Biochemist: The target is a DUF3747 domain-containing protein from Cyanobacteriota: MKTFFKRSIAALTTLGLLTLSSIIPAKANLFNQKEVEQSRYVAIAIRRDFGPQLLILEQKTDTRQCWSESGDRPTLVDPLLLNFDFTGICGRATDSNGYSIRMANTDLALDYALSLQESGGDIRLMGISRVDSNAPRLLIGRTYGLANGFTKIILEPGWRFAKRSYQGKELGHIYVTTDWMPTELESYNSQ

The starting minibinder is: KELSVKMLDEDGDEFIAKQIKGKLRISHKDKVELFKEPLTEKEARQKAIIFLIDNDIELVKKL

Where do they meet?

Structural biologist: The binder's helix lies across the target's strands. Binder I49, I50 and I53 cover a largely hydrophobic patch that includes target I46, L55, P79, L82 and F150. Binder R45 and D54 form salt bridges with target D78 and R48, respectively. The loop and strand after the helix run past target R92 and the loop carrying F86 and T87. All structures and effects here come from computational predictions of the interface, not from measurements.

Biochemist: What does K62→Q do?

Structural biologist: K62, in the binder's last strand, hydrogen-bonds to the backbone of target N83. Predicted affinity is about the same with glutamine, so K62 stays. Q62 only grazes target F84, suggesting that the lost bond contributes little.

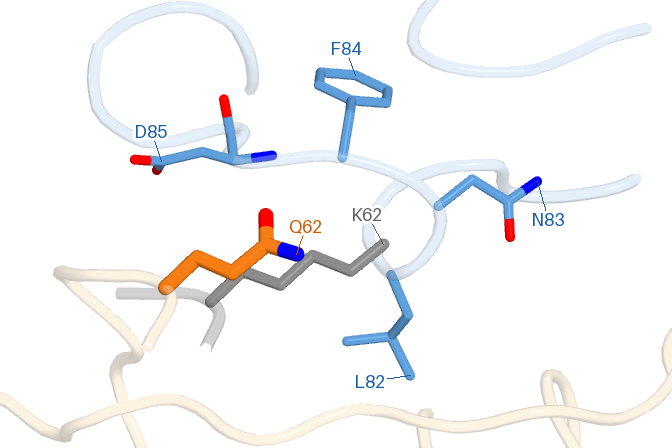
K62→Q near target L82, N83, F84 and D85, with the old side chain gray, the new one orange and target residues blue. The close-ups each come from a single predicted structure, whose polar contacts are dashed; the discussion ignores those that don't recur across predictions.

Biochemist: And Q46→K, in the helix?

Structural biologist: Q46 rests against target F150. The substitution leaves predicted affinity essentially unchanged and is not kept. Lysine touches F150 and G149, while binder I50 loses its F150 contact, so gains and losses may cancel.

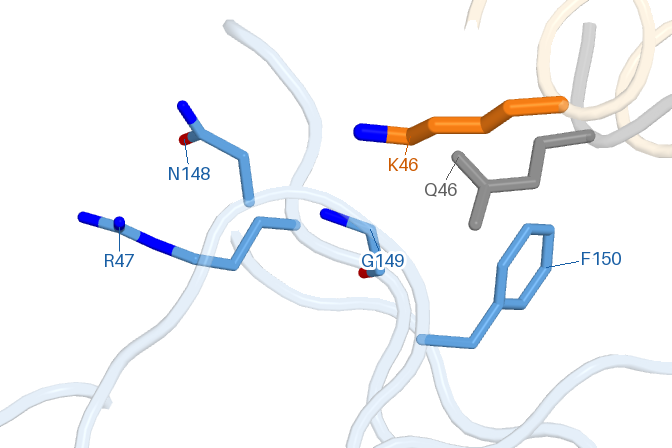
Q46→K beside target N148, G149 and F150.

Biochemist: What about A48→Y?

Structural biologist: This helix alanine just brushes target L82. Tyrosine is expected to reduce affinity. It does pack against L82, so the contacts don't explain the loss; perhaps the ring is awkward to accommodate.

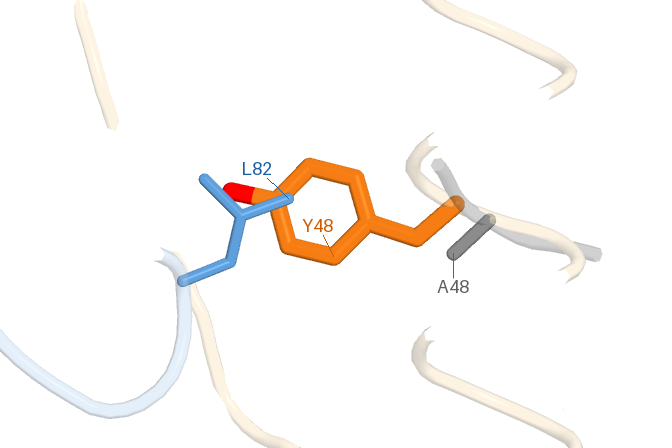
A48→Y beside target L82.

Biochemist: How does E58→N fare?

Structural biologist: E58, in the loop after the helix, has only marginal contact with target F86 and R92. Predicted affinity rises, and this mutant becomes the working design. Asparagine hydrogen-bonds to R92, and binder M7, F15 and A48 gain packing on the target loop. The shorter amide probably fits here better than glutamate, despite giving up a charge complementary to arginine.

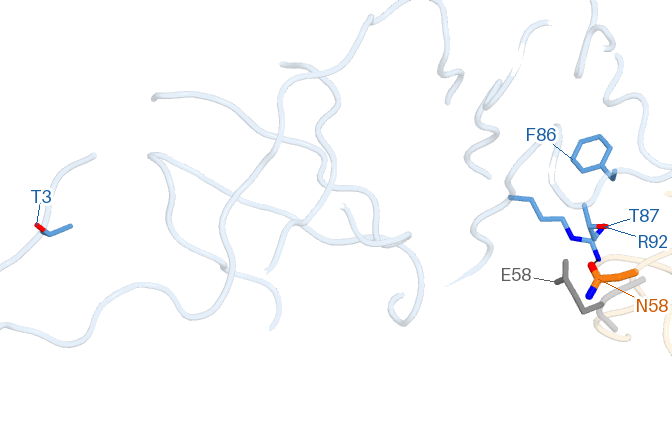
E58→N with target F86, T87 and R92.

Biochemist: And its neighbor, I57→Y?

Structural biologist: I57 hydrogen-bonds through its backbone to target R92. With tyrosine, predicted affinity falls. That bond survives, but packing by binder M7, A48 and V60 is lost, so the larger side chain may shift how the binder sits.

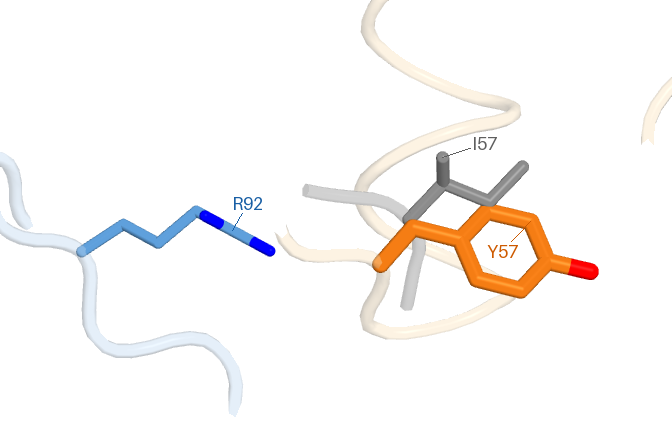
I57→Y beside target R92.

Biochemist: What happens with L52→I?

Structural biologist: L52 packs from the helix against target L81 and L82. Isoleucine is expected to enhance affinity and joins N58 in the working design. It touches the same leucines, while binder R45 gains hydrogen bonds to target N83 and the P79 backbone. Branching closer to the backbone may subtly reseat the helix.

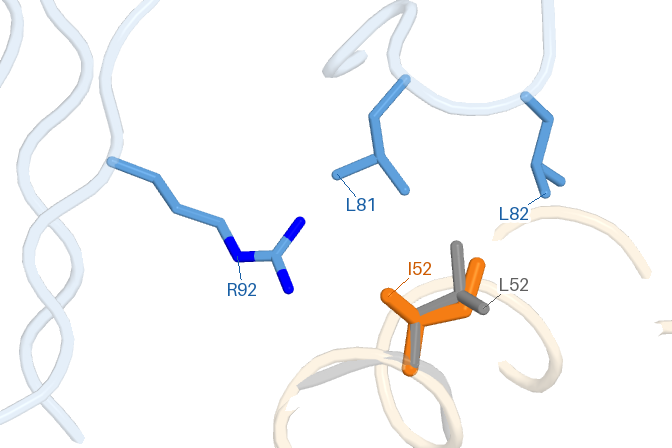
L52→I with target L81, L82 and R92.

Biochemist: What about M7→Y, in the first strand?

Structural biologist: M7 now lies against target L82. Predicted affinity drops in this mutant. Tyrosine adds packing on target F86 and a hydrogen bond to the F84 backbone, but binder F15 loses L82, and I49 and I52 lose L81. The ring may win its contacts at the expense of more useful ones.

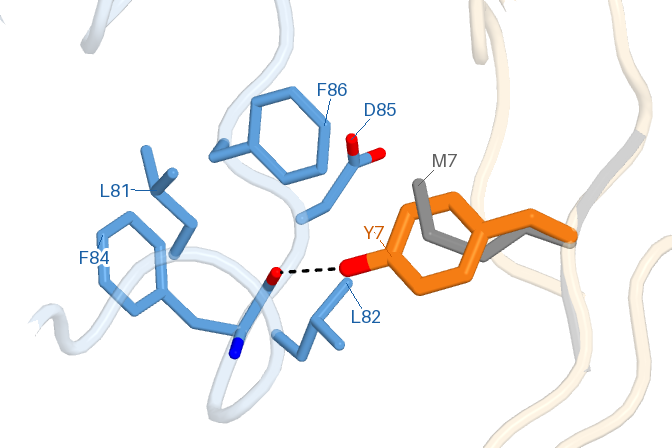
M7→Y near target L82, F84 and F86, with the old binder superimposed on the new pose.

Biochemist: And L59→F?

Structural biologist: This loop leucine only skims target L81, L82, D85 and F86. Predicted affinity rises, so the working design now carries N58, I52 and F59. Phenylalanine packs against F86, and its backbone hydrogen-bonds with target T87. Aromatic packing plausibly holds the two loops close enough for their backbones to pair.

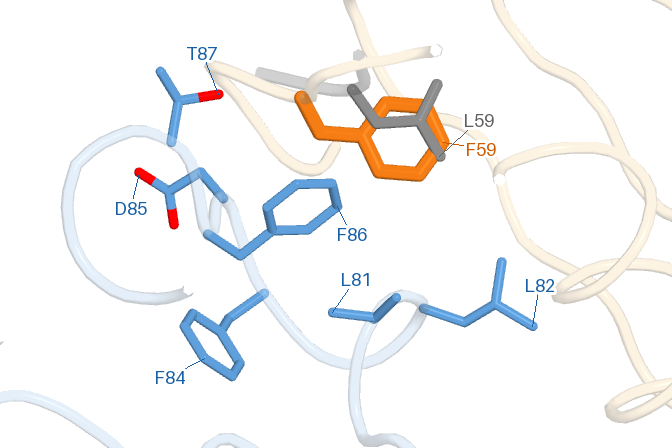
L59→F beside the target loop, including L82, F86 and T87.

Biochemist: What does I57→T do?

Structural biologist: I57 still makes its backbone bond to target R92. Threonine is expected to reduce affinity sharply. The bond again persists, though binder I50 loses contact with target R48. Since both a larger and a smaller replacement fare worse, isoleucine's shape and hydrophobicity may support the binder's loop.

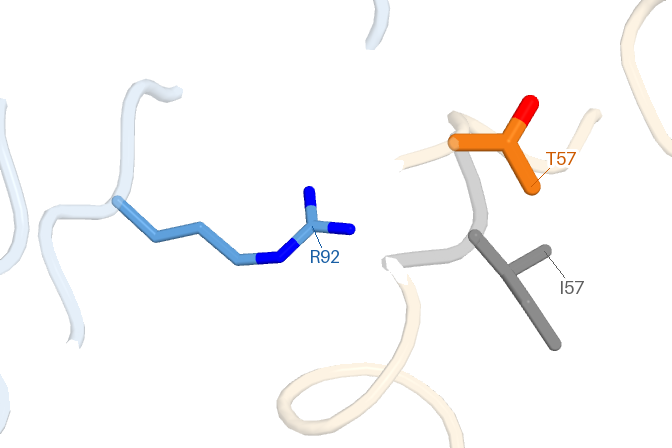
I57→T beside target R92.

Biochemist: And the same exchange in the helix, I50→T?

Structural biologist: I50 nestles against target I46, R48 and F150. Predicted affinity falls steeply. Threonine keeps only R48, probably because it is too small and polar to cover the hydrophobic pair.

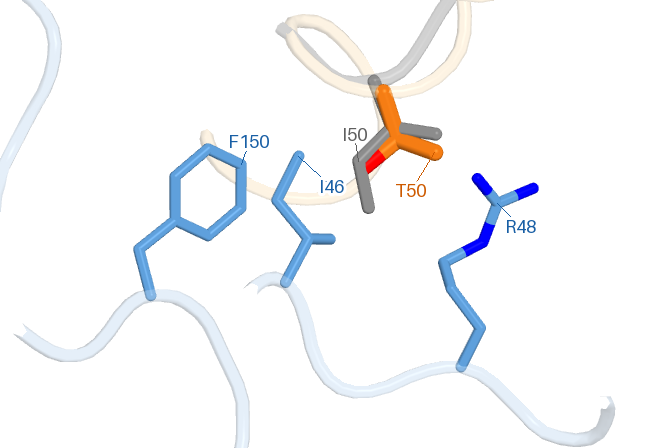
I50→T with target I46, R48 and F150.

Biochemist: How about N58→K?

Structural biologist: N58 packs against target F86 and hydrogen-bonds to R92. Lysine brings a large fall in predicted affinity. Both interactions disappear, and its positive charge is probably unwelcome beside the arginine.

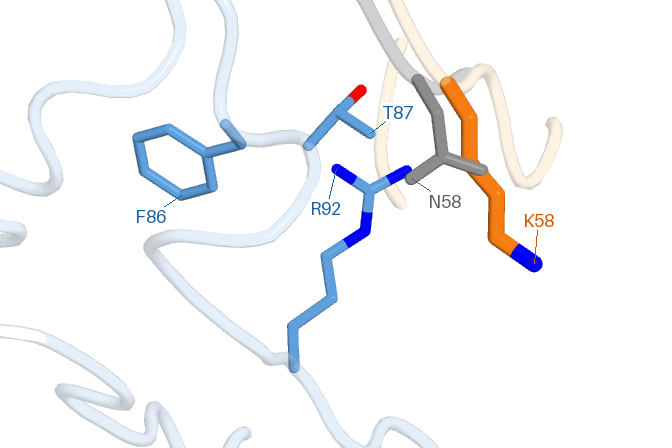
N58→K near target F86, T87 and R92.

Biochemist: What about E10→M?

Structural biologist: E10, in an early binder loop, leans on target T87. Methionine is expected to reduce affinity greatly. It still touches T87, and the contacts offer no explanation, although losing the charge might matter.

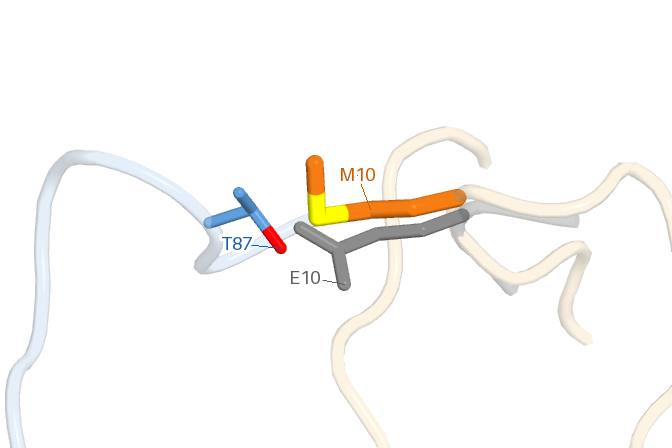
E10→M beside target T87.

Biochemist: What happens with R45→Y?

Structural biologist: From the helix, R45 forms a salt bridge with target D78, packs against L82 and hydrogen-bonds to N83. Predicted affinity is far lower with tyrosine. It retains L82 and hydrogen-bonds to D78, but that apparently cannot replace the charge pair and the N83 bond.

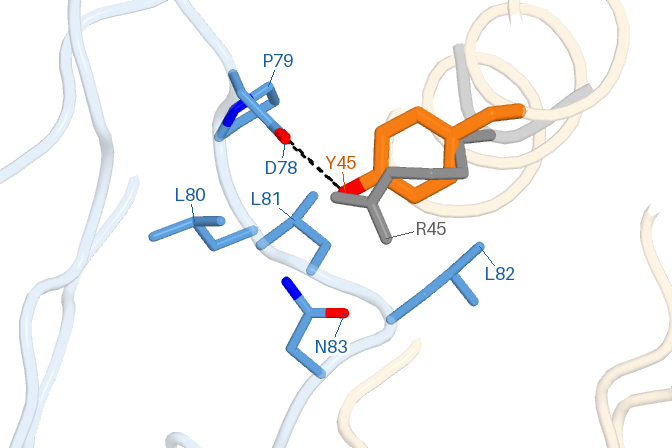
R45→Y with target D78, L82 and N83.

Biochemist: And E10→D?

Structural biologist: Glutamate reaches target T87, and shortening it lowers predicted affinity. Aspartate makes no stable target contact, and binder N58 loses its hold on F86 and R92. Together with the methionine mutant, this suggests that both reach and charge count.

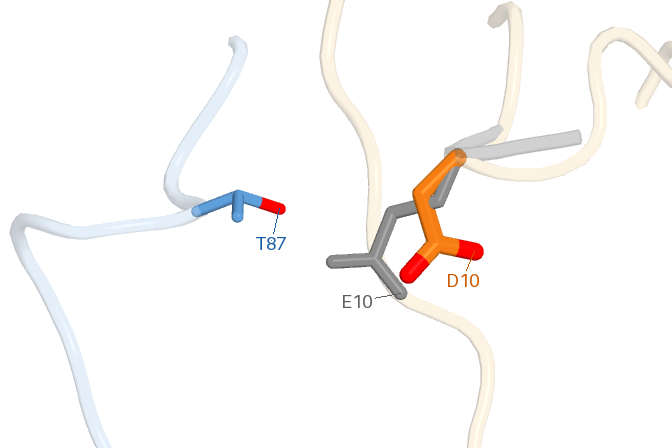
E10→D near target T87.

Biochemist: What does R45→Q do?

Structural biologist: It replaces the arginine that engages target D78, L82 and N83. Predicted affinity falls a long way. Glutamine keeps only the L82 packing. Both neutral replacements therefore point to the value of a long, positive side chain here.

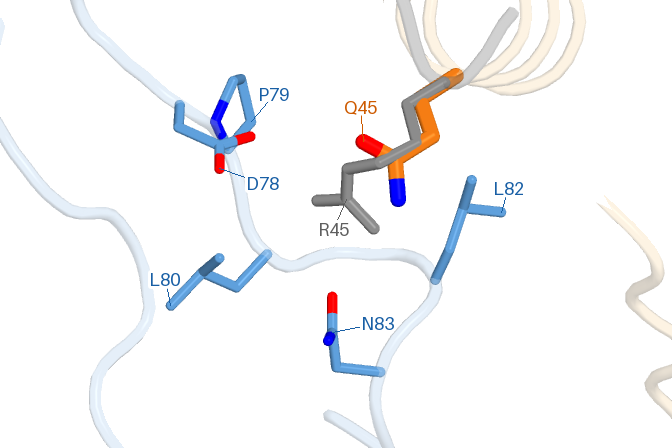
R45→Q with target D78, L82 and N83.

Biochemist: How does N58→V fare?

Structural biologist: Asparagine contacts target F86 and R92, and valine is expected to reduce affinity. It scarcely reaches R92, and binder D56 loses its salt bridge to that arginine. A side chain unable to hydrogen-bond seems poorly suited to this spot.

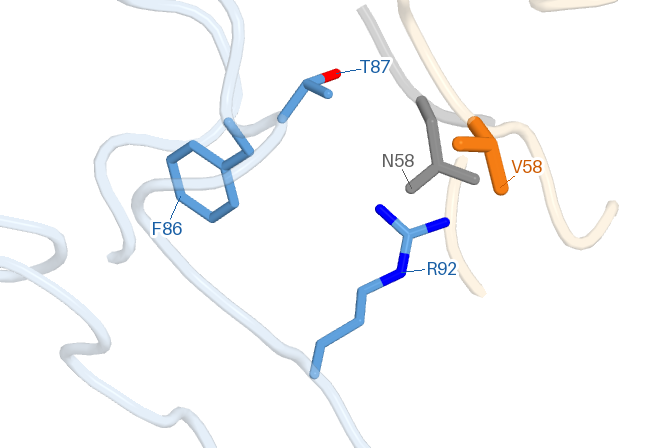
N58→V near target F86, T87 and R92.

Biochemist: And N58→S?

Structural biologist: The same F86 packing and R92 hydrogen bond are at stake. Predicted affinity drops markedly. Serine makes only glancing contact with R92, so polarity alone appears insufficient without asparagine's length and geometry.

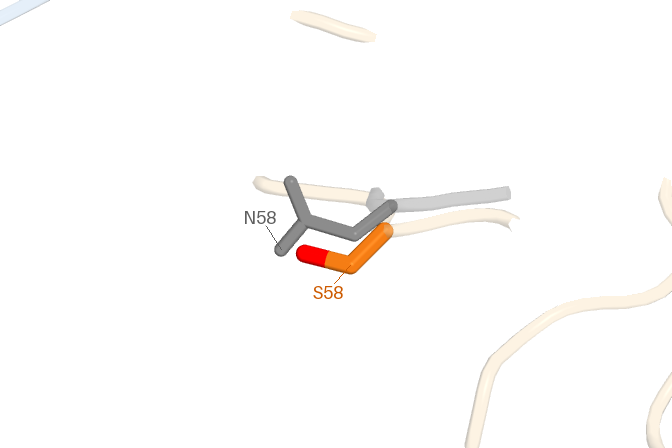
N58→S, with the old binder superimposed on the new pose and no target residue near enough to draw.

Biochemist: What about V60→M?

Structural biologist: V60, in the binder's last strand, sits against target T87. Methionine is expected to reduce affinity substantially. It hardly touches target D85 or T87, and binder R45 loses its bond to N83. Compact, strand-favoring valine probably holds this segment in place better.

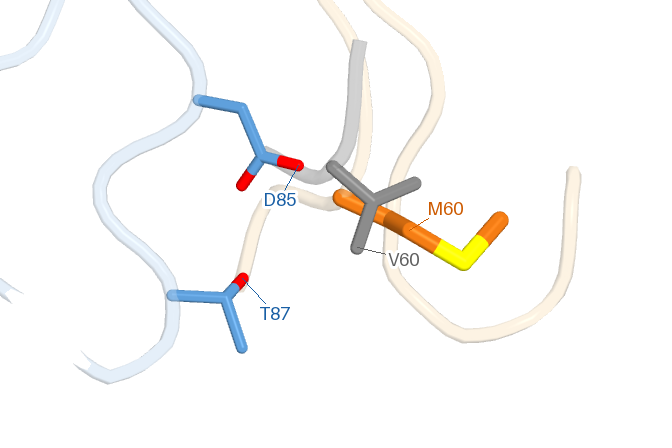
V60→M beside target D85 and T87.

Biochemist: Which design comes out best overall?

Structural biologist: The one carrying L52→I + E58→N + L59→F, with predicted affinity far above the start and a confidently modelled interface: KELSVKMLDEDGDEFIAKQIKGKLRISHKDKVELFKEPLTEKEARQKAIIFIIDNDINFVKKL

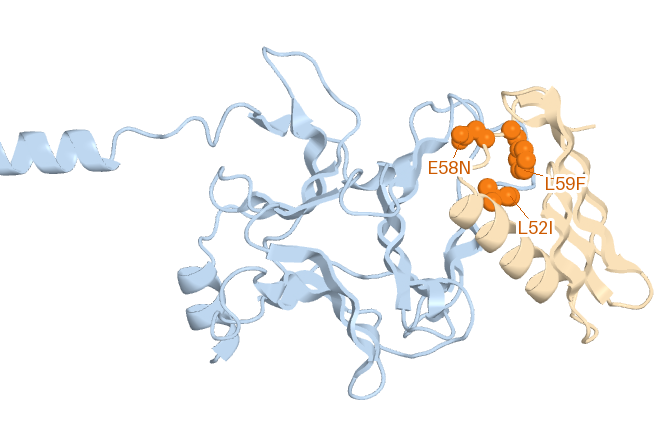
The final complex, with the target pale blue, the binder pale orange and the substituted side chains I52, N58 and F59 as orange spheres.

Biochemist: So what does this target want from a binder?

Structural biologist: The predictions favor a helix with a branched, hydrophobic face: binder I49, I50, I52 and I53 over the patch that includes target I46, L55, L82 and F150. Complementary charges flank it, with binder R45 facing target D78 and binder D54 facing target R48.

After the helix, they favor isoleucine at binder position 57, asparagine at 58 to hydrogen-bond with target R92, phenylalanine at 59 against F86, and valine at 60 against T87. Glutamate is preferred at position 10, while 46 and 62 each tolerate the polar substitution tried.

They disfavor neutralizing binder R45, putting threonine at 50 or 57, and introducing tyrosine at 7, 48 or 57. Extra contacts alone do not raise predicted affinity; the side chain apparently has to fit without unsettling its neighbors.